Biochemist: The target is a DUF6907 domain-containing protein from Streptomyces: MSMVAPSESIAVSSPTASTSMPSHLVSPVLSAPVPPQPPAPTAPAAPASDPRRWSFVDRHTGRRLEVTCMRGCEVDHSLNAATPSDPDDIWCQIDSTSVCLPINSNGTPESMRVLSATLNVLPFAESIALRAPHVSVEVVQDEWIEGLDPDGLATVIGTLRERLEHLEQMQGRLEVARAEWRASR

The starting minibinder has 63 residues: SEERRKFVRRIERIIRRILPQPNGPRRLLHKLKRIFYWHRVRNPSSFPVRLLRRLLDRLRQFV

Predicted structure:
């Protein structure tokens, strides 16, 4: 039997910061609908709006946070912009096309992604490795090497290149073995 | 549908593998978010996106 420990909270005293405007400075009277004069344009020759800039409400604090997507981000952030969101869920991404190989270790061949890659930024992640632009490599479907900086990605690439050379050597061995097998039938 | 059942079984296998590990709930949250974003970029209204959104919402309560 577990006992829920009561949360000990002291009744919150609200700090009151009050700035009041004397009401005699507010005088507009609206007794009938009158079309208001359009406000003067307030935008001087401002630059065009940046389509990579957007904002959302932090679901934990209620504060509005601003984001600038990484250049080339392919993610549609409109749901995060429209609904209070966890900052940790903000995820800018550029994705590569996928290729698949027939994986049959569990029986019938199943098409599974191999060596997919994404370029990512998670601007509010706790880890600096995720806030910086980084690549994640899907070695085989759902198995990722995440958070690769340029040196880390170079290491992955070098390893794969070396293993491709090994596969080419194995192909040669296979050709010889097949020839011997056919001759011995 | 058979495609939906295959996806559900795939997610169940991932949960069974990761959840018992150290920091299982946090590791699972990260893994499911990764899969979610892969599908969301490609088809935001798809069944995988809808399922994973529900799972992520529930899992966040434990992390």
């Amino acid at each position: 039997m577990s006992m829920v420990a009561p949360s000990e909270s002291i009744a919150v005293s609200s700090p009151t910061a009050s700035t009041s405007m004397p009401s005699h400075l507010v005088s507009p009277v609206l007794s009938a609908p009158v079309p208001p004069q359009p406000p003067a344009p307030t935008a001087p020759a401002a630059p065009a709006s940046d389509p990579r800039r957007w904002s959302f409400v932090d679901r934990h604090t209620g504060r509005r946070l601003e984001v600038t997507c990484m250049r080339g981000c392919e993610v549609d952030h409109s749901l995060n912009a429209a609904t209070p969101s966890d900052p940790d869920d903000i995820w800018c991404q550029i994705d590569s096309t996928s290729v698949c190989l027939p994986i049959n270790s569990n029986g019938t061949p199943e098409s599974m992604r191999v060596l997919s890659a994404t370029l990512n930024v998670l601007p509010f992640a706790e880890s600096i490795a995720l806030r910086a632009p980084h690549v994640s490599v899907e070695v085989v479907q759902d198995e990722w090497i995440e958070g690769l900086d340029p040196d880390g990605l170079a290491t992955v690439i070098g390893t794969l290149r070396e293993r491709l050379e090994h596969l080419e050597q194995m192909q040669g061995r296979l050709e010889v073995a097949r020839a011997e097998w056919r001759a011995s039938r | 549908s058979e495609e939906r059942r295959k996806f559900v079984r795939r997610i169940e296998r991932i949960i069974r593998r990761i959840l018992p590990q150290p920091n299982g709930p946090r590791r699972l949250l990260h893994k499911l978010k990764r899969i979610f974003y892969w599908h969301r970029v490609r088809n935001p209204s798809s069944f995988p996106v809808r399922l994973l959104r529900r799972l992520l919402d529930r899992l966040r309560q434990f992390v």

Where do they meet?

Structural biologist: On an acidic stretch of target strands, loops and helical turns that includes Trp91 and Trp144. The binder's second helix makes most of the contacts, flanked by arginines from its first and third. All structures and binding changes here are computed, not measured in the lab.

Biochemist: How would the binder mutation Lys33→Gln change the interaction?

Structural biologist: Predicted binding stays about the same, so the start remains the running best. This second-helix position loses its salt bridge to target Asp89 and its hydrogen bond to the Asp88 backbone. The binder shifts, and new contacts with target Val75, Trp91 and Gln93 may compensate.

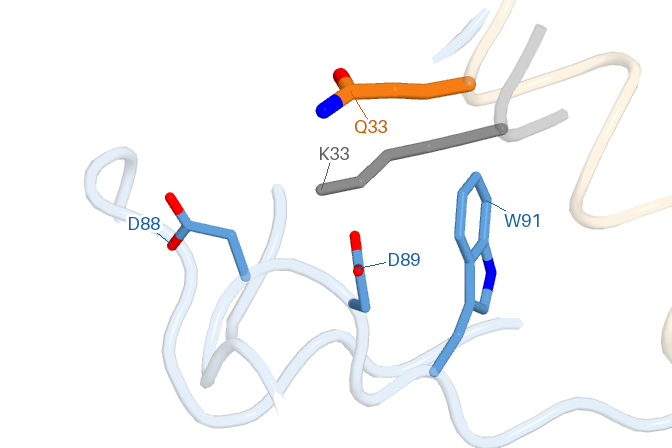
Lys33→Gln, with the old side chain gray, the new one orange, and target Asp88, Asp89 and Trp91 blue. These views use one predicted model apiece and draw its polar contacts as dashes; the description keeps to bonds found in a majority of the models.

Biochemist: Is binding diminished in the Arg40→Tyr candidate?

Structural biologist: No, it is predicted to be enhanced, and this becomes the running best. The second-helix arginine only grazes the target. In an adjusted pose, tyrosine lies against target loop residues Val75 and Asp76 and hydrogen-bonds to the Asp76 backbone, so both ring and hydroxyl seem useful.

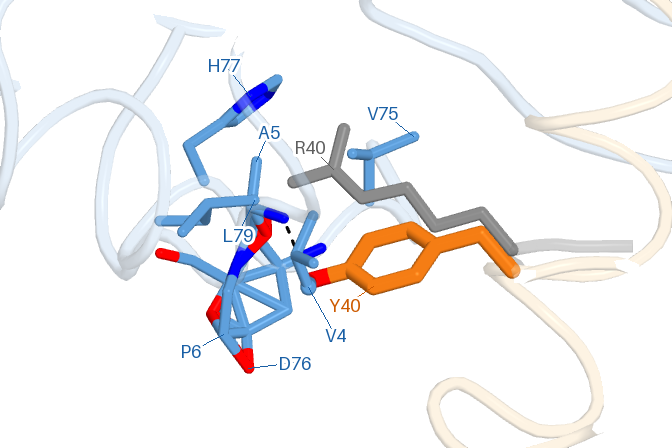
Arg40→Tyr, with target Val75, Asp76, His77 and Leu79.

Biochemist: Is Leu56→Ile predicted to strengthen or weaken binding?

Structural biologist: Neither, so leucine stays. These similar hydrophobic residues make no lasting target contact from this third-helix position.

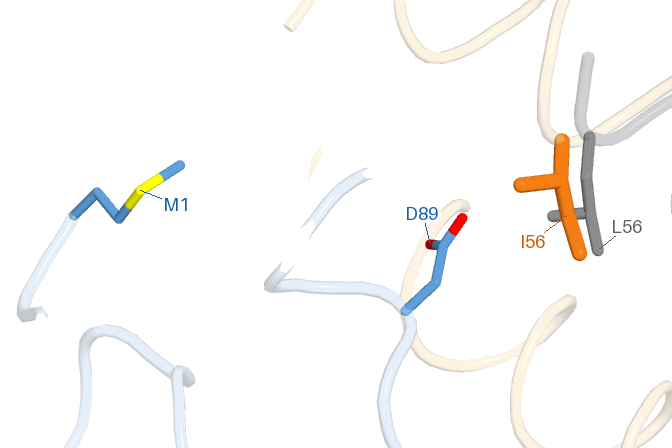
Leu56→Ile, with target Met1 and Asp89.

Biochemist: Suppose I claim Arg34→Met binds better than the running best. Do you agree?

Structural biologist: I disagree; it is predicted to bind far worse. From the second helix, arginine rests against target Trp91 and Trp144, hydrogen-bonds to Thr118 and Ser136, and pairs with Glu146. Methionine cannot replace those polar links, which may be why this candidate has no reliable placement.

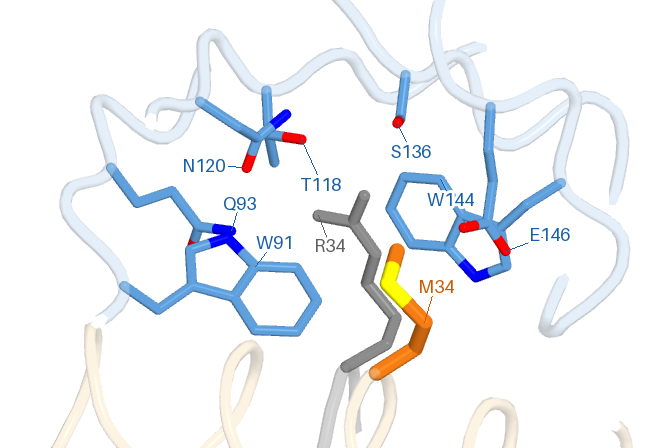
Arg34→Met, with target Trp91, Thr118, Ser136, Trp144 and Glu146.

Biochemist: Does binding survive Asp57→Arg intact?

Structural biologist: Yes, it is predicted to be about equal, and aspartate stays. Neither residue steadily engages the target from the third helix, so the reversed charge apparently finds no partner.

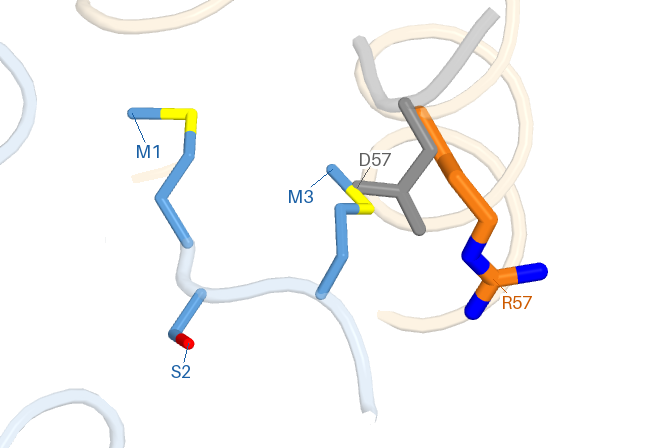
Asp57→Arg, with target Met1, Ser2 and Met3.

Biochemist: Would Lys33→Ile hurt how the binder sticks?

Structural biologist: Yes, it's predicted to hurt badly, leaving the docking uncertain. In the running best, lysine reaches target Asp89, the Asp88 backbone and Trp91. Glutamine is tolerated in the starting design, so lost charge may not be the whole explanation; isoleucine's branched, nonpolar shape or the changed background could matter.

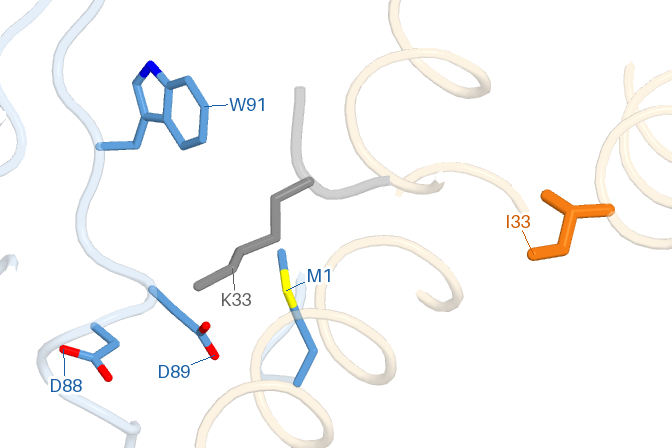
Lys33→Ile, laid onto the earlier design's pose, with target Asp88, Asp89 and Trp91.

Biochemist: What would Tyr40→Thr do to the interaction?

Structural biologist: It should weaken it greatly, and no dependable pose emerges. Threonine has a hydroxyl but is probably too short to reproduce tyrosine's contacts with target Val75 and Asp76.

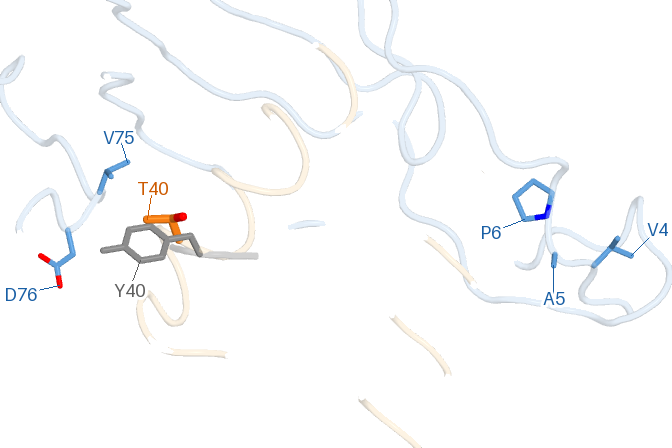
Tyr40→Thr, with target Val75 and Asp76.

Biochemist: Does Phe36→Val diminish binding?

Structural biologist: Yes, predicted binding falls sharply. Neither side chain steadily touches the target here, yet binder His30 and Lys33 lose contact with target Trp91 while other contacts form. Valine suits helices poorly and might unsettle the second helix, but the contacts don't establish a cause.

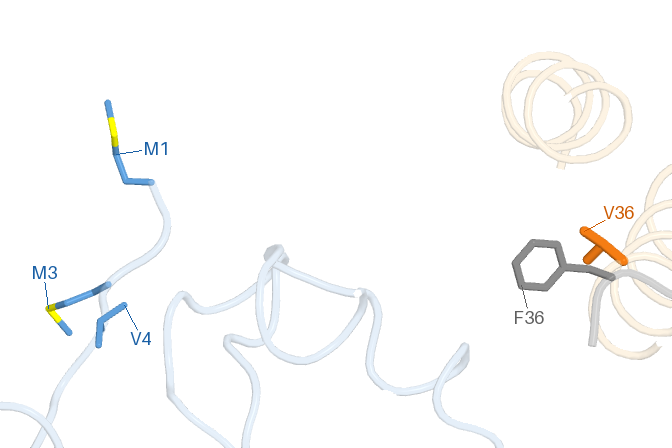
Phe36→Val, with target Met1, Met3 and Val4.

Biochemist: Should Arg53→Ile strengthen or weaken binding?

Structural biologist: It is predicted to weaken it. This third-helix arginine has no consistent target partner, and isoleucine merely brushes target Leu79, so the contacts leave the loss unexplained.

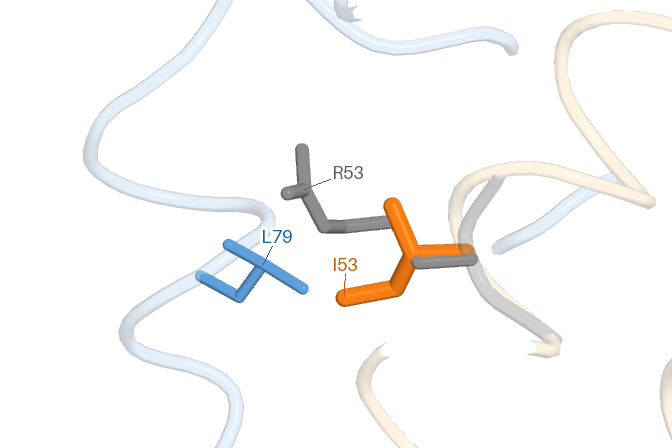
Arg53→Ile, with the old binder laid onto the new pose, beside target Leu79.

Biochemist: Say Arg60→Tyr beats the running best. Agree or disagree?

Structural biologist: Disagree; modelled binding is far worse, with no trustworthy pose. Arginine forms salt bridges to target Asp86 and Asp89, and neutral tyrosine presumably removes that tether for the third helix.

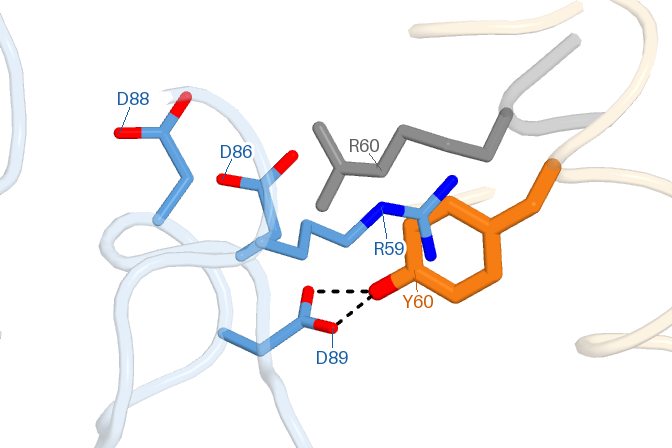
Arg60→Tyr, with target Arg59, Asp86, Asp88 and Asp89.

Biochemist: Does binding come through Tyr40→Glu intact?

Structural biologist: No, it is expected to weaken severely, and the binder's placement becomes unclear. Glutamate lacks the ring that lies against target Val75, and its charge may repel target Asp76.

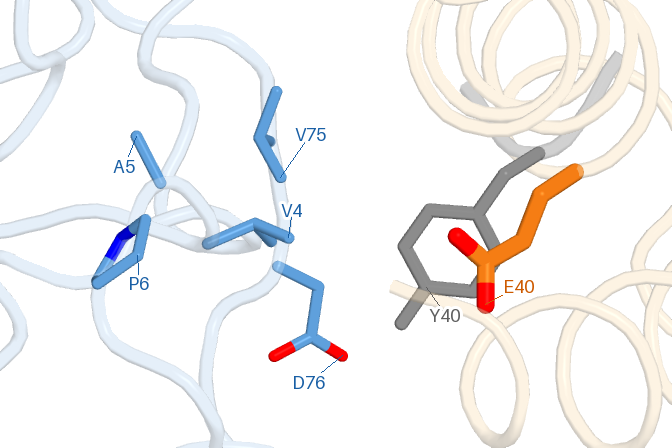
Tyr40→Glu, with target Val75 and Asp76.

Biochemist: Would Tyr40→Phe hurt?

Structural biologist: Yes, the predicted loss is large, so tyrosine stays. Phenylalanine still rests on target Val75 and Asp76, but the hydrogen bond to the Asp76 backbone disappears. Only the hydroxyl differs, which suggests that ring packing alone is insufficient.

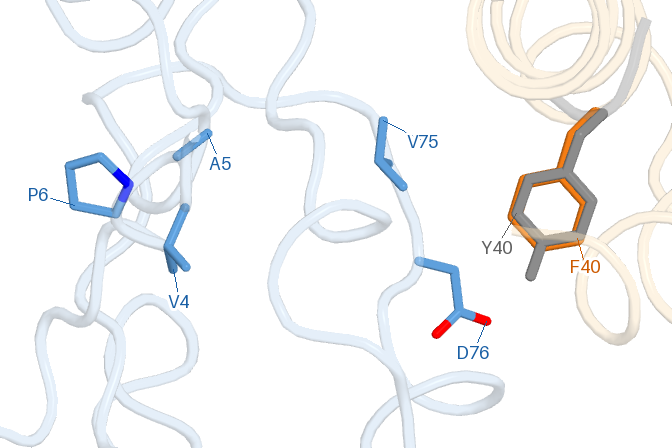
Tyr40→Phe, with target Val75 and Asp76.

Biochemist: How would Arg26→His change things?

Structural biologist: It should weaken binding. Shorter and mostly neutral, histidine loses this second-helix arginine's salt bridge to target Glu126. Binder Tyr40 also loses its packing on target Val75 and Asp76, so the effect may travel along the helix.

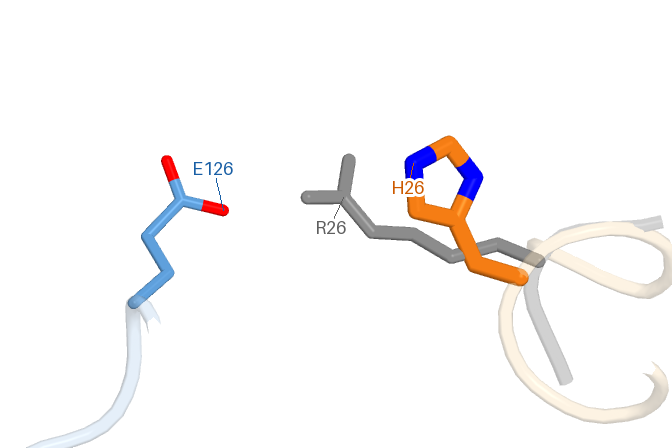
Arg26→His, with target Glu126.

Biochemist: Is binding reduced with Asp57→Tyr?

Structural biologist: No, it is predicted to be about the same, so the running best stands. Tyrosine only skims target Val4, apparently adding little at a position otherwise without steady contact.

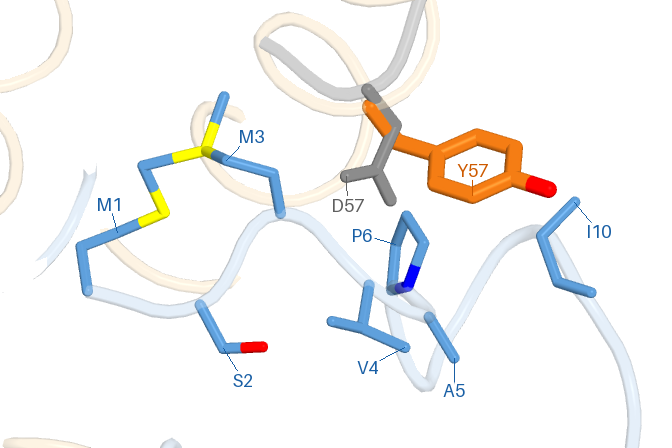
Asp57→Tyr, with target Val4 and its neighbours.

Biochemist: Is Tyr37→Arg expected to strengthen or weaken binding?

Structural biologist: It is predicted to strengthen it, giving a new running best. This second-helix position keeps its contact with target Trp91 but gives up Val75 and the Asp89 backbone. The pose shifts: binder Lys31 gains a salt bridge to target Glu143 and contact with Trp144, while binder Ile35 meets target Asp142. That reseating may explain the gain, as may positive charge beside an aromatic ring on an acidic surface.

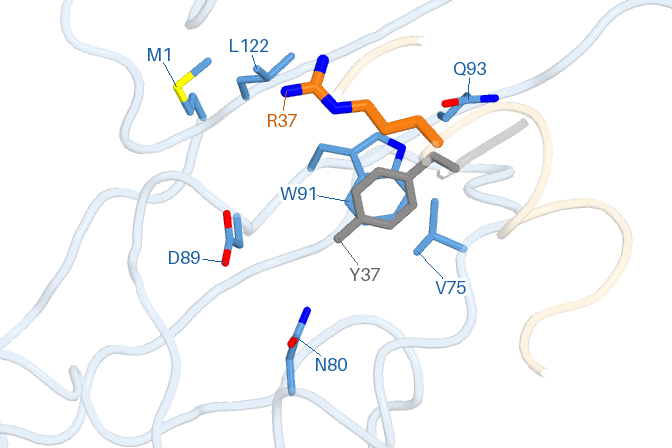
Tyr37→Arg, with target Val75, Asp89, Trp91 and Gln93.

Biochemist: Suppose Arg34→Met improves on this running best. Would you agree?

Structural biologist: I would; it is predicted to bind better and is carried forward. Methionine keeps arginine's packing against target Trp144 and Glu146 without the salt bridge, and binder His30 gains a hydrogen bond to that glutamate. Only Tyr37→Arg separates this from the earlier methionine candidate. With that mutation present, binder Arg34 already lacks its bonds to target Thr118 and Ser136, so replacing it plausibly costs less.

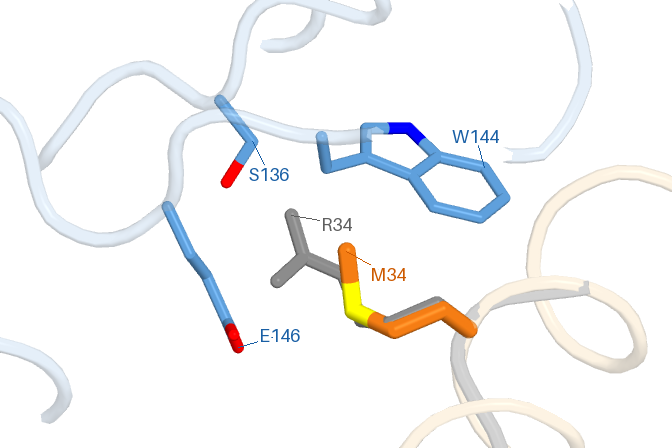
Arg34→Met, with target Ser136, Trp144 and Glu146.

Biochemist: Does binding survive Arg53→Lys?

Structural biologist: Yes, predicted binding is essentially unchanged, and arginine stays. Lysine keeps the charge and loses a glancing touch on target Leu79. Binder Arg60 is no longer close to the like-charged target Arg59, with no evident benefit.

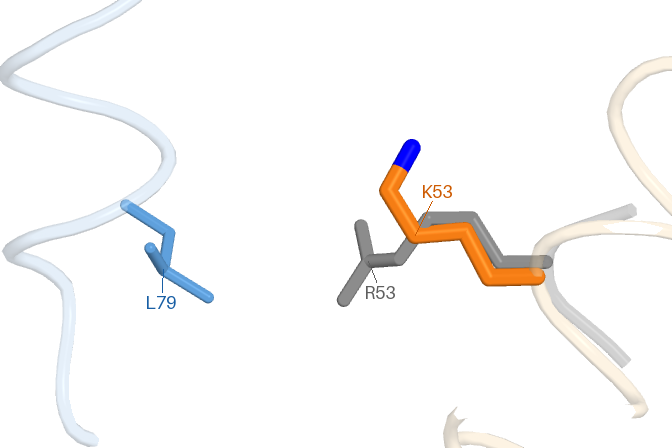
Arg53→Lys, with target Leu79.

Biochemist: Which candidate is best overall?

Structural biologist: The one carrying Arg40→Tyr, Tyr37→Arg and Arg34→Met, confidently placed and predicted to bind far better than the start: SEERRKFVRRIERIIRRILPQPNGPRRLLHKLKMIFRWHYVRNPSSFPVRLLRRLLDRLRQFV

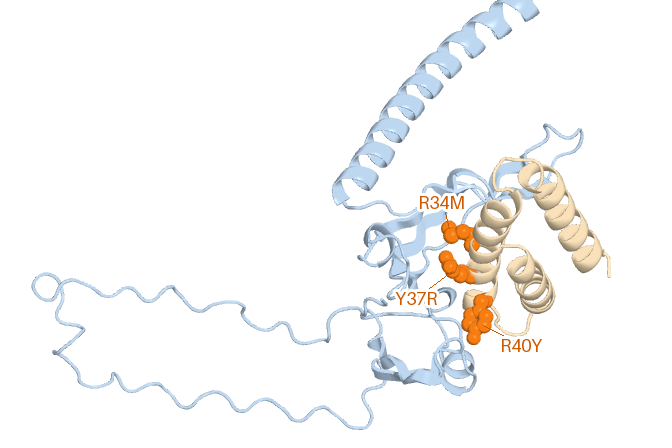
The final complex, with the target pale blue, the binder pale orange, and side chains that differ from the start as orange spheres.

Biochemist: So what does this target want from a binder?

Structural biologist: The predictions favor a helix that covers the target's Trp91 and Trp144, surrounded by positive side chains. Binder Phe36, Arg37 and Tyr40 cover the first tryptophan, and Lys31, Met34 and Ile35 the second. Salt bridges join binder Arg10 to target Asp142 and, in the same order, Arg13 to Glu110, Arg17 and Lys31 to Glu143, Arg42 to Asp95, and Lys33 and Arg60 to Asp89.

On the binder, they favor tyrosine at 40 for both ring and hydroxyl, arginine at 37, and methionine at 34 only alongside that arginine. They argue against isoleucine at 33 or 53, valine at 36, histidine at 26 and tyrosine at 60. Extra positive charge without a partner, as at 57, is predicted to add little.